Side-chain substitutions in a nanobody designed against ubiquitin-related modifier 1

A leucine on a short helix, flanked by two glutamates, was the most distinctive residue of the site on the target, ubiquitin-related modifier 1 from Dikarya. Every structure and every judgement of binding here came from prediction, with nothing measured. Numbering ran sequentially along each chain and followed no antibody scheme.

Target sequence: MAIKIKVEFLGGLDIISNSVREHKCVIPFEEGEATVADLITYITKNIISDPKDIPVFIEDGTVRPGILVLINDTDWELEGMEEYVIESGDVFTFTSTLHGG

Starting nanobody: EVQLVESGGGLVQAGGSLRLFCAASGFTVSDGMMAWLRQAPGKRREWVAYIESDGTIKYADSVRDRFTISRDNAKNTVSLQMNSLKPEDTAIYFCAARTWEYDSRSGLWGYSMHWGQGTQVTVSS

Here is the predicted structure of the unmutated complex.
Amino acid sequence: MAIKIKVEFLGGLDIISNSVREHKCVIPFEEGEATVADLITYITKNIISDPKDIPVFIEDGTVRPGILVLINDTDWELEGMEEYVIESGDVFTFTSTLHGG
Amino acid sequence: EVQLVESGGGLVQAGGSLRLFCAASGFTVSDGMMAWLRQAPGKRREWVAYIESDGTIKYADSVRDRFTISRDNAKNTVSLQMNSLKPEDTAIYFCAARTWEYDSRSGLWGYSMHWGQGTQVTVSS
């Protein structure tokens, strides 16, 4: 059974997905088998269409340190980062400050 | 430099109370997100409470109504009042902060997470 989640890009990061802020995703993994590491790969392959935009999102194989990552509004550092096991209904928010304030 | 120092841990009987303190230096506790997490033997570290810079507070379901997070801006500390303690609450408790910092390697500002070294809480039956 596929995992159904939502991905949000805020703080100007949505430019990597043609300015689409919300993505309702159906991820081809069974419940309990996918982690945030798998979601990052999914985003890179399925949401980021222009390879030039990958470095805006990814550094050293994971989300760039300047991006705030929230899992259901909780900082992913508090949930185990890449090792968090994804559940259907989860909302993942990626917020960047790449544009000036 | 950001540093977090936890205190207040110890041995307590089930049903008892403890208050943990986290003293912060190198930043102001109201300018970032402050959190308490715990790690029981053989388990992954899990968050129990956090307070955002705007004052928004969240608790894990396992501690809701028993634990209270507080921020003291005058002392630059965050505390965790733990009531009705259970043996299942036995863990090392960590203070954490998310700050907005300059990263000299990238030349950009970014979010950084800082961790204290932890304080042991043991709840005996």

In the starting model, binder residues M33 and A35 of CDR1, L37 and W47 of the framework, and Y50 of CDR2 surrounded that leucine, target L78. W47 also hydrogen-bonded to target E79, while CDR3 reached target L68, D75, E77 and T97. Each mutant was compared with the parent, the best design up to that point.

The first mutant changed Y to L at binder position 111, where the CDR3 tyrosine lay against L68 on a target strand. It came out behind in the prediction and could not be placed reliably on the target. Leucine may have covered L68 less well than a broad ring.

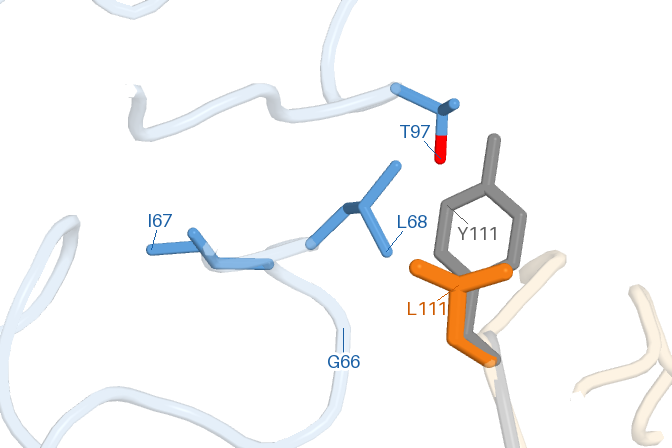
Y to L at position 111, overlaid on the parent's pose, with the old side chain gray, the new one orange, and target G66, I67, L68 and T97 blue. These views use one predicted model apiece and draw its polar contacts as dashes; a bond that most other predictions lack is treated as absent in the text.

The same tyrosine, with its contact to target L68, was next changed from Y to V. The result was a predicted loss, again without a dependable pose, suggesting that a smaller hydrophobic group could not stand in for the ring.

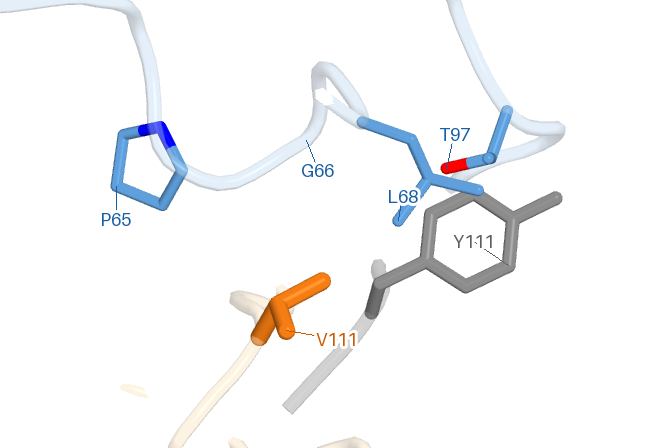
Y to V at position 111, with target P65, G66, L68 and T97.

Y to F at position 50 altered a tyrosine that hydrogen-bonded to target T74 and the backbone of D73 and rested against T74 and L78. The modelled interface deteriorated, and the binder's placement became uncertain. Because phenylalanine lacks only the hydroxyl, the hydrogen bonds probably mattered.

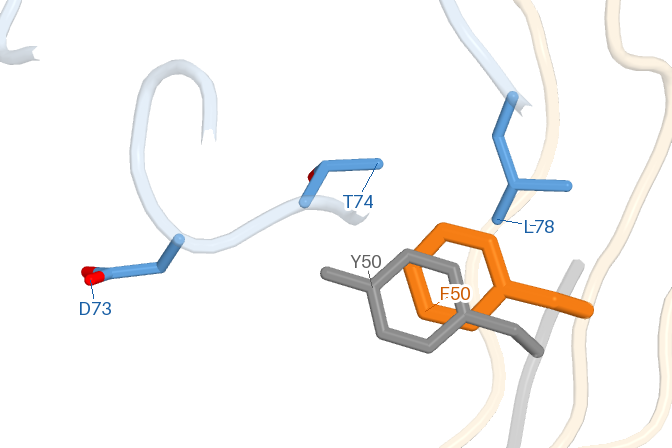
Y to F at position 50, with target D73, T74 and L78.

W to L at position 100 replaced a CDR3 tryptophan that lay against target T97. This mutant came out ahead in the prediction and became the parent. The leucine only grazed T97, but binder Y111 now packed against it, so removing the bulky indole may have let the loop settle better.

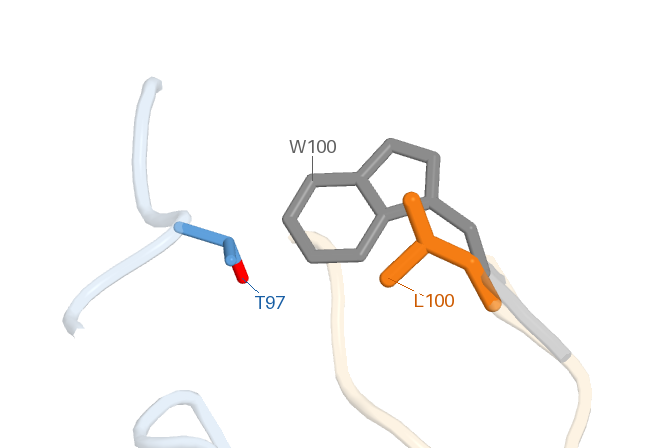
W to L at position 100, with target T97.

L to D at position 108 put a carboxylate where a CDR3 leucine touched target L98. A predicted loss followed, and no reliable pose emerged. This parent may have depended on the nonpolar contact, which aspartate would replace poorly.

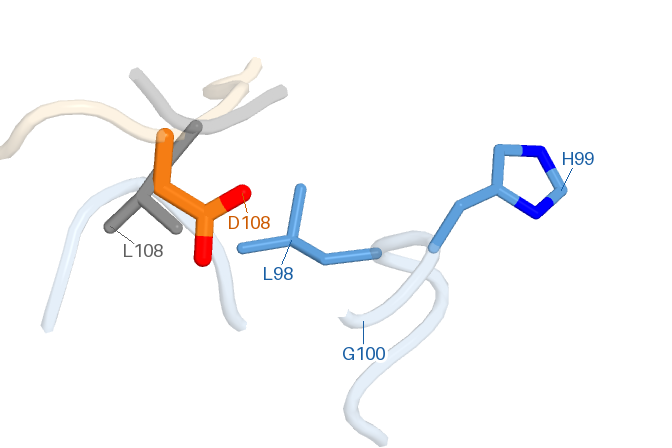
L to D at position 108, with target L98, H99 and G100.

M to F at position 113 exchanged a CDR3 methionine that contacted target E77. The modelled interface improved, and the substitution was carried forward. Phenylalanine spanned target D75, E77 and L78. Its rigid, flat ring probably covered the leucine and the nonpolar stems of the acidic side chains more fully.

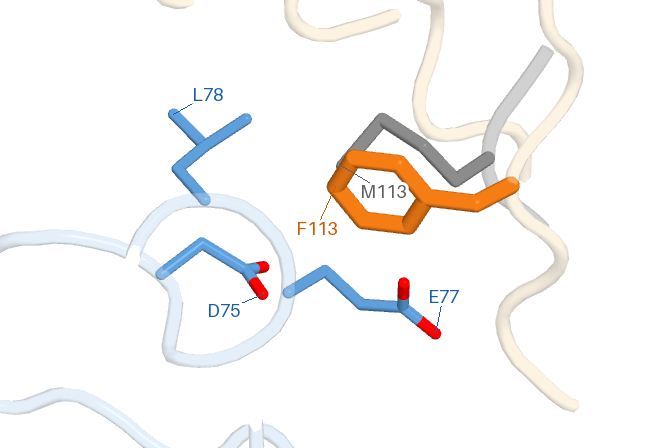
M to F at position 113, with target D75, E77 and L78.

G to A at position 32 added a methyl group to a CDR1 residue with no consistent target contact. The prediction was essentially unchanged, and the parent was kept. Alanine likewise found no steady partner.

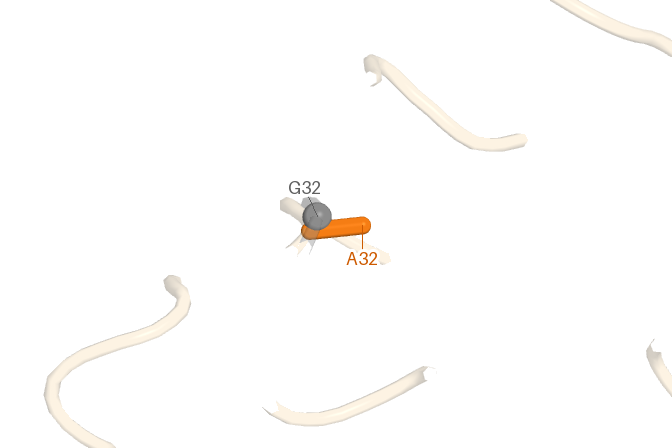
G to A at position 32, with no target residue near enough to draw.

F to L at position 113 replaced the ring lying across target D75, E77 and L78. The predicted loss was large, leaving no trustworthy pose. Since both leucine and methionine fared worse than phenylalanine, shape and reach appeared to count beyond hydrophobicity alone.

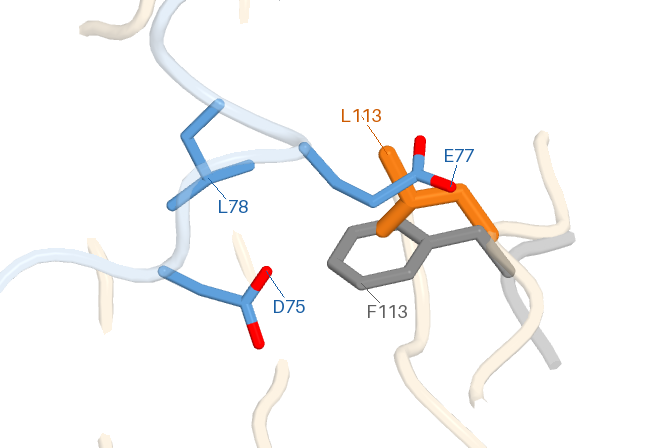
F to L at position 113, overlaid on the parent's pose, with target D75, E77 and L78.

W to Y at position 109 changed a CDR3 tryptophan that brushed target G66 and the tail from L98 to G101. The mutant came out level in the prediction and was not adopted. Tyrosine kept only a faint contact with G66, implying that the glancing tail contacts contributed little.

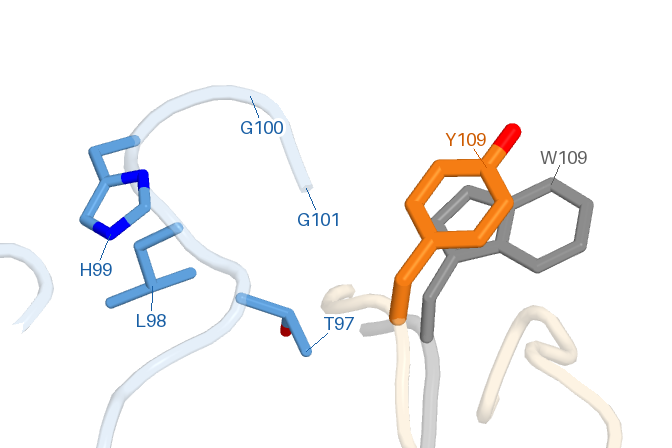
W to Y at position 109, with target T97, L98, H99, G100 and G101.

Y to L at position 50 revisited the tyrosine that hydrogen-bonded to target D73 and T74 and leaned on L78. The modelled interface deteriorated sharply. Leucine made neither bond and scarcely reached T74 and L78. Binder K58 gained a hydrogen bond to the target D73 backbone, but binder M33 lost its contact with target D75, and binder Y111 its backbone hydrogen bond with target P65. The tyrosine therefore seemed to help position the wider interface.

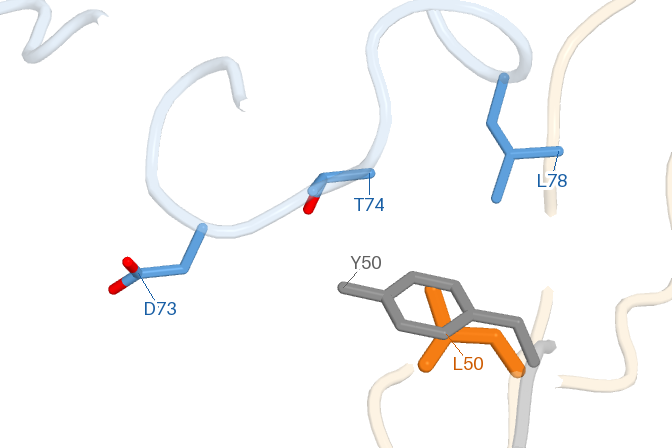
Y to L at position 50, with target D73, T74 and L78.

S to Y at position 104 enlarged a CDR3 residue that had no stable contact with the target. Neither a gain nor a loss was predicted, and serine stayed. Even the longer side chain formed no lasting contact.

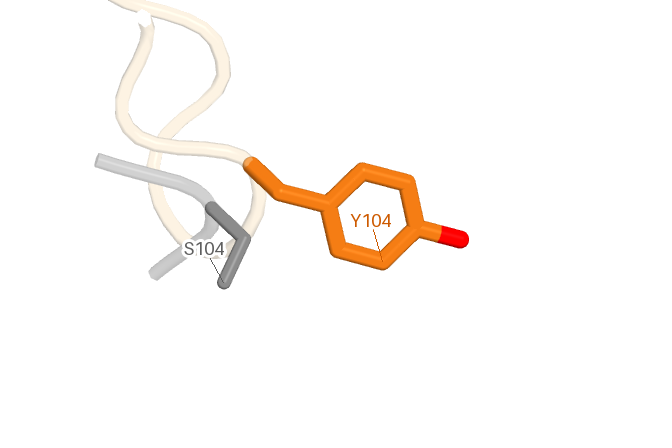
S to Y at position 104, with no target residue near enough to draw.

R to E at position 98 reversed the charge of a CDR3 arginine that lay against target L68 and formed a salt bridge with target D75. The mutant came out far behind in the prediction, with no reliable placement. Glutamate could not form that bridge and was probably repelled by the acidic patch.

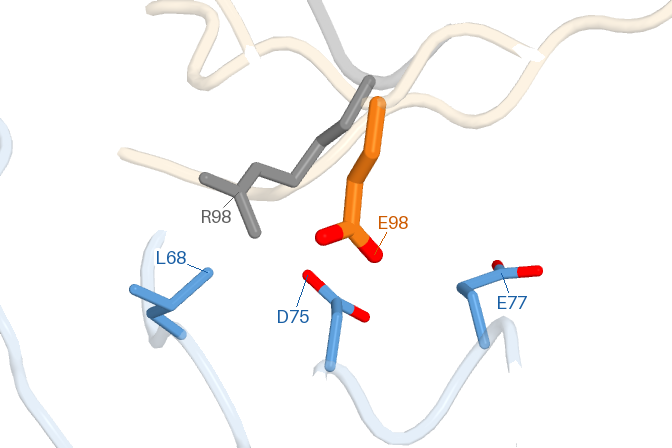
R to E at position 98, overlaid on the parent's pose, with target L68, D75 and E77.

R to V at position 98 put a short, nonpolar group in place of the arginine contacting target L68 and D75. This brought a large predicted loss and an unresolved pose. Valine is uncharged, so repulsion alone was unlikely to explain the position's sensitivity.

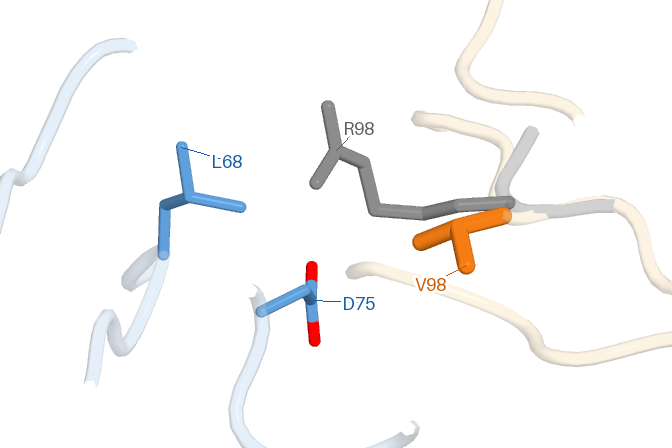
R to V at position 98, overlaid on the parent's pose, with target L68 and D75.

R to Y at position 98 placed a ring and hydroxyl where arginine met target L68 and D75. The modelled interface deteriorated severely, and no credible pose was found. Length and hydrogen-bonding capacity apparently did not compensate for the missing positive charge.

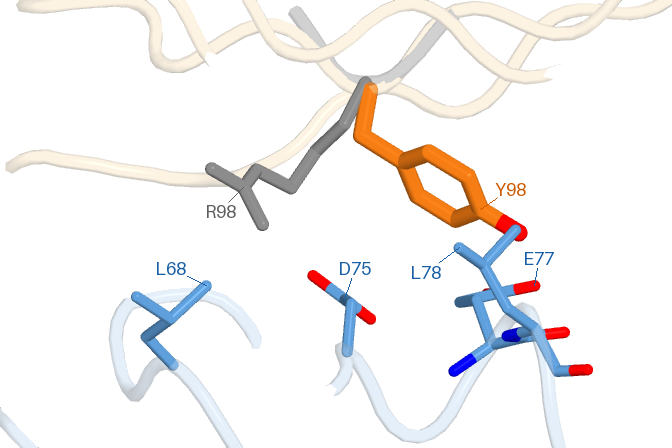
R to Y at position 98, overlaid on the parent's pose, with target L68, D75, E77 and L78.

L to D at position 108 was then repeated in the parent carrying F113, where the leucine only skimmed target R64. This time the prediction held steady, and the parent was retained. Aspartate lightly touched target L98. The effect evidently depended on context, perhaps because F113 had made this peripheral position less important.

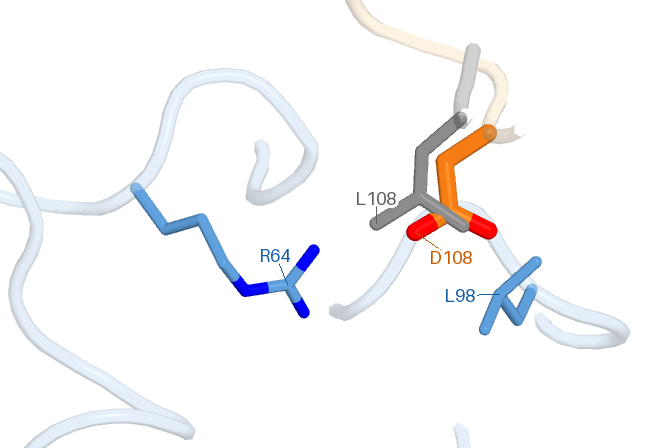
L to D at position 108, with target R64 and L98.

S to Y at position 112 changed a CDR3 serine that lacked a regular target contact. It produced a predicted gain, and the mutant became the parent. The ring lay against target P65 and G66, where a proline and an unshielded glycine backbone plausibly suited an aromatic face. Binder W109 now packed against target T97 and hydrogen-bonded to it through its own backbone, while the backbone hydrogen bond of binder Y111 moved from target P65 to G66. These changes apparently outweighed the loss of binder M33's contact with target D75 and binder Y50's bond to target D73.

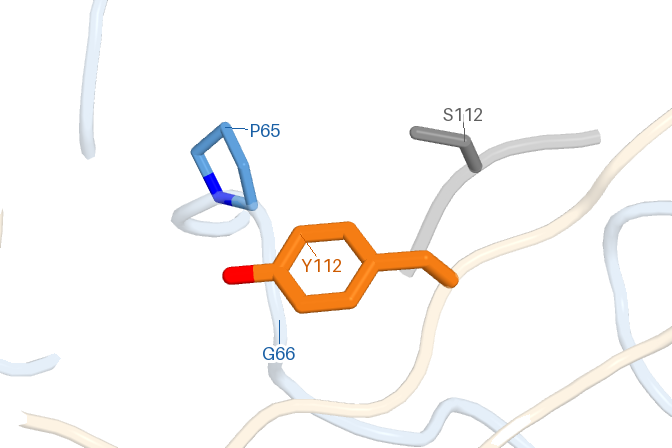
S to Y at position 112, with target P65 and G66.

R to W at position 98 exchanged the arginine, still contacting target L68 and D75, for an indole. The mutant fell far behind in the prediction and could not be positioned with confidence. As with the other replacements here, losing the salt bridge was the likeliest cause.

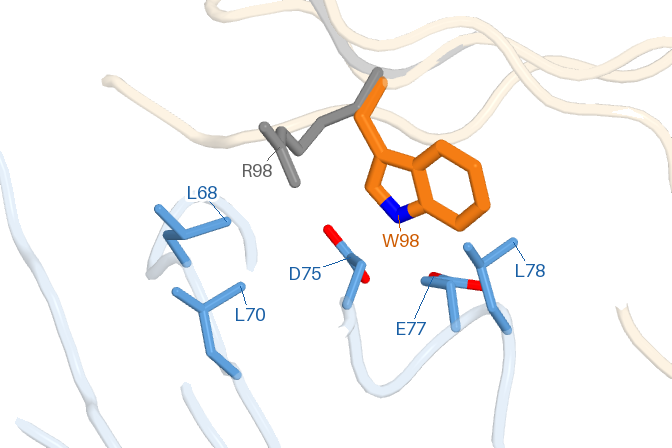
R to W at position 98, overlaid on the parent's pose, with target L68, L70, D75, E77 and L78.

Y to H at position 50 replaced the tyrosine that now hydrogen-bonded to target T74 and touched T74 and L78. A large predicted loss resulted. Histidine kept only the L78 contact, and binder W47 lost its hydrogen bond to target E79. Though aromatic and polar, histidine was probably too short to engage T74.

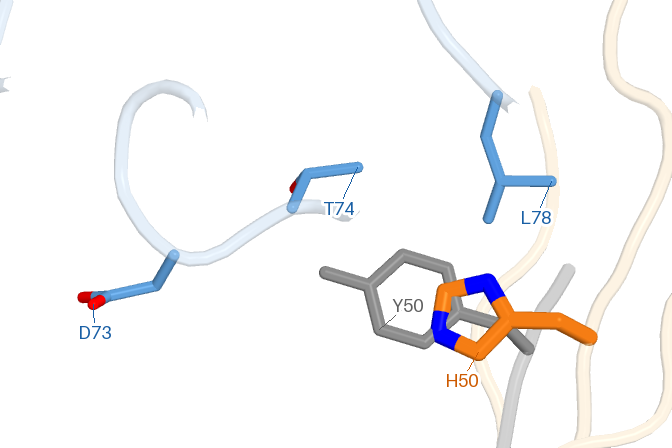
Y to H at position 50, with target D73, T74 and L78.

The best design overall combined W to L at position 100, M to F at position 113 and S to Y at position 112. It came out far ahead of the start in the prediction, although its interface was modelled with only moderate confidence.

Final nanobody: EVQLVESGGGLVQAGGSLRLFCAASGFTVSDGMMAWLRQAPGKRREWVAYIESDGTIKYADSVRDRFTISRDNAKNTVSLQMNSLKPEDTAIYFCAARTLEYDSRSGLWGYYFHWGQGTQVTVSS

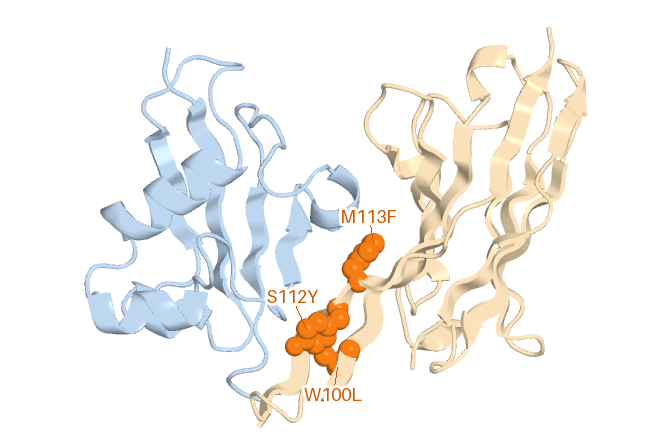
The final complex, with the target pale blue, the binder pale orange and the side chains that differ from the start as orange spheres.

The predictions favored a binder with arginine at position 98 to pair with target D75, and tyrosine at 50 to hydrogen-bond to target T74 while covering L78. They also favored a run of aromatic residues in CDR3: Y111 against target L68, Y112 over target P65 and G66, and F113 across target D75, E77 and L78. Binder M33, A35, L37 and W47 completed the nonpolar enclosure of L78 but were never varied. Leucine was preferred to tryptophan at 100, the substitutions tried at 32, 104 and 109 made little difference, and aspartate at 108 was neutral at best. The changes to avoid, on this computed evidence, were removing the positive charge at 98, losing the hydroxyl or reach of tyrosine at 50, and trading the rings at 111 or 113 for smaller aliphatic side chains.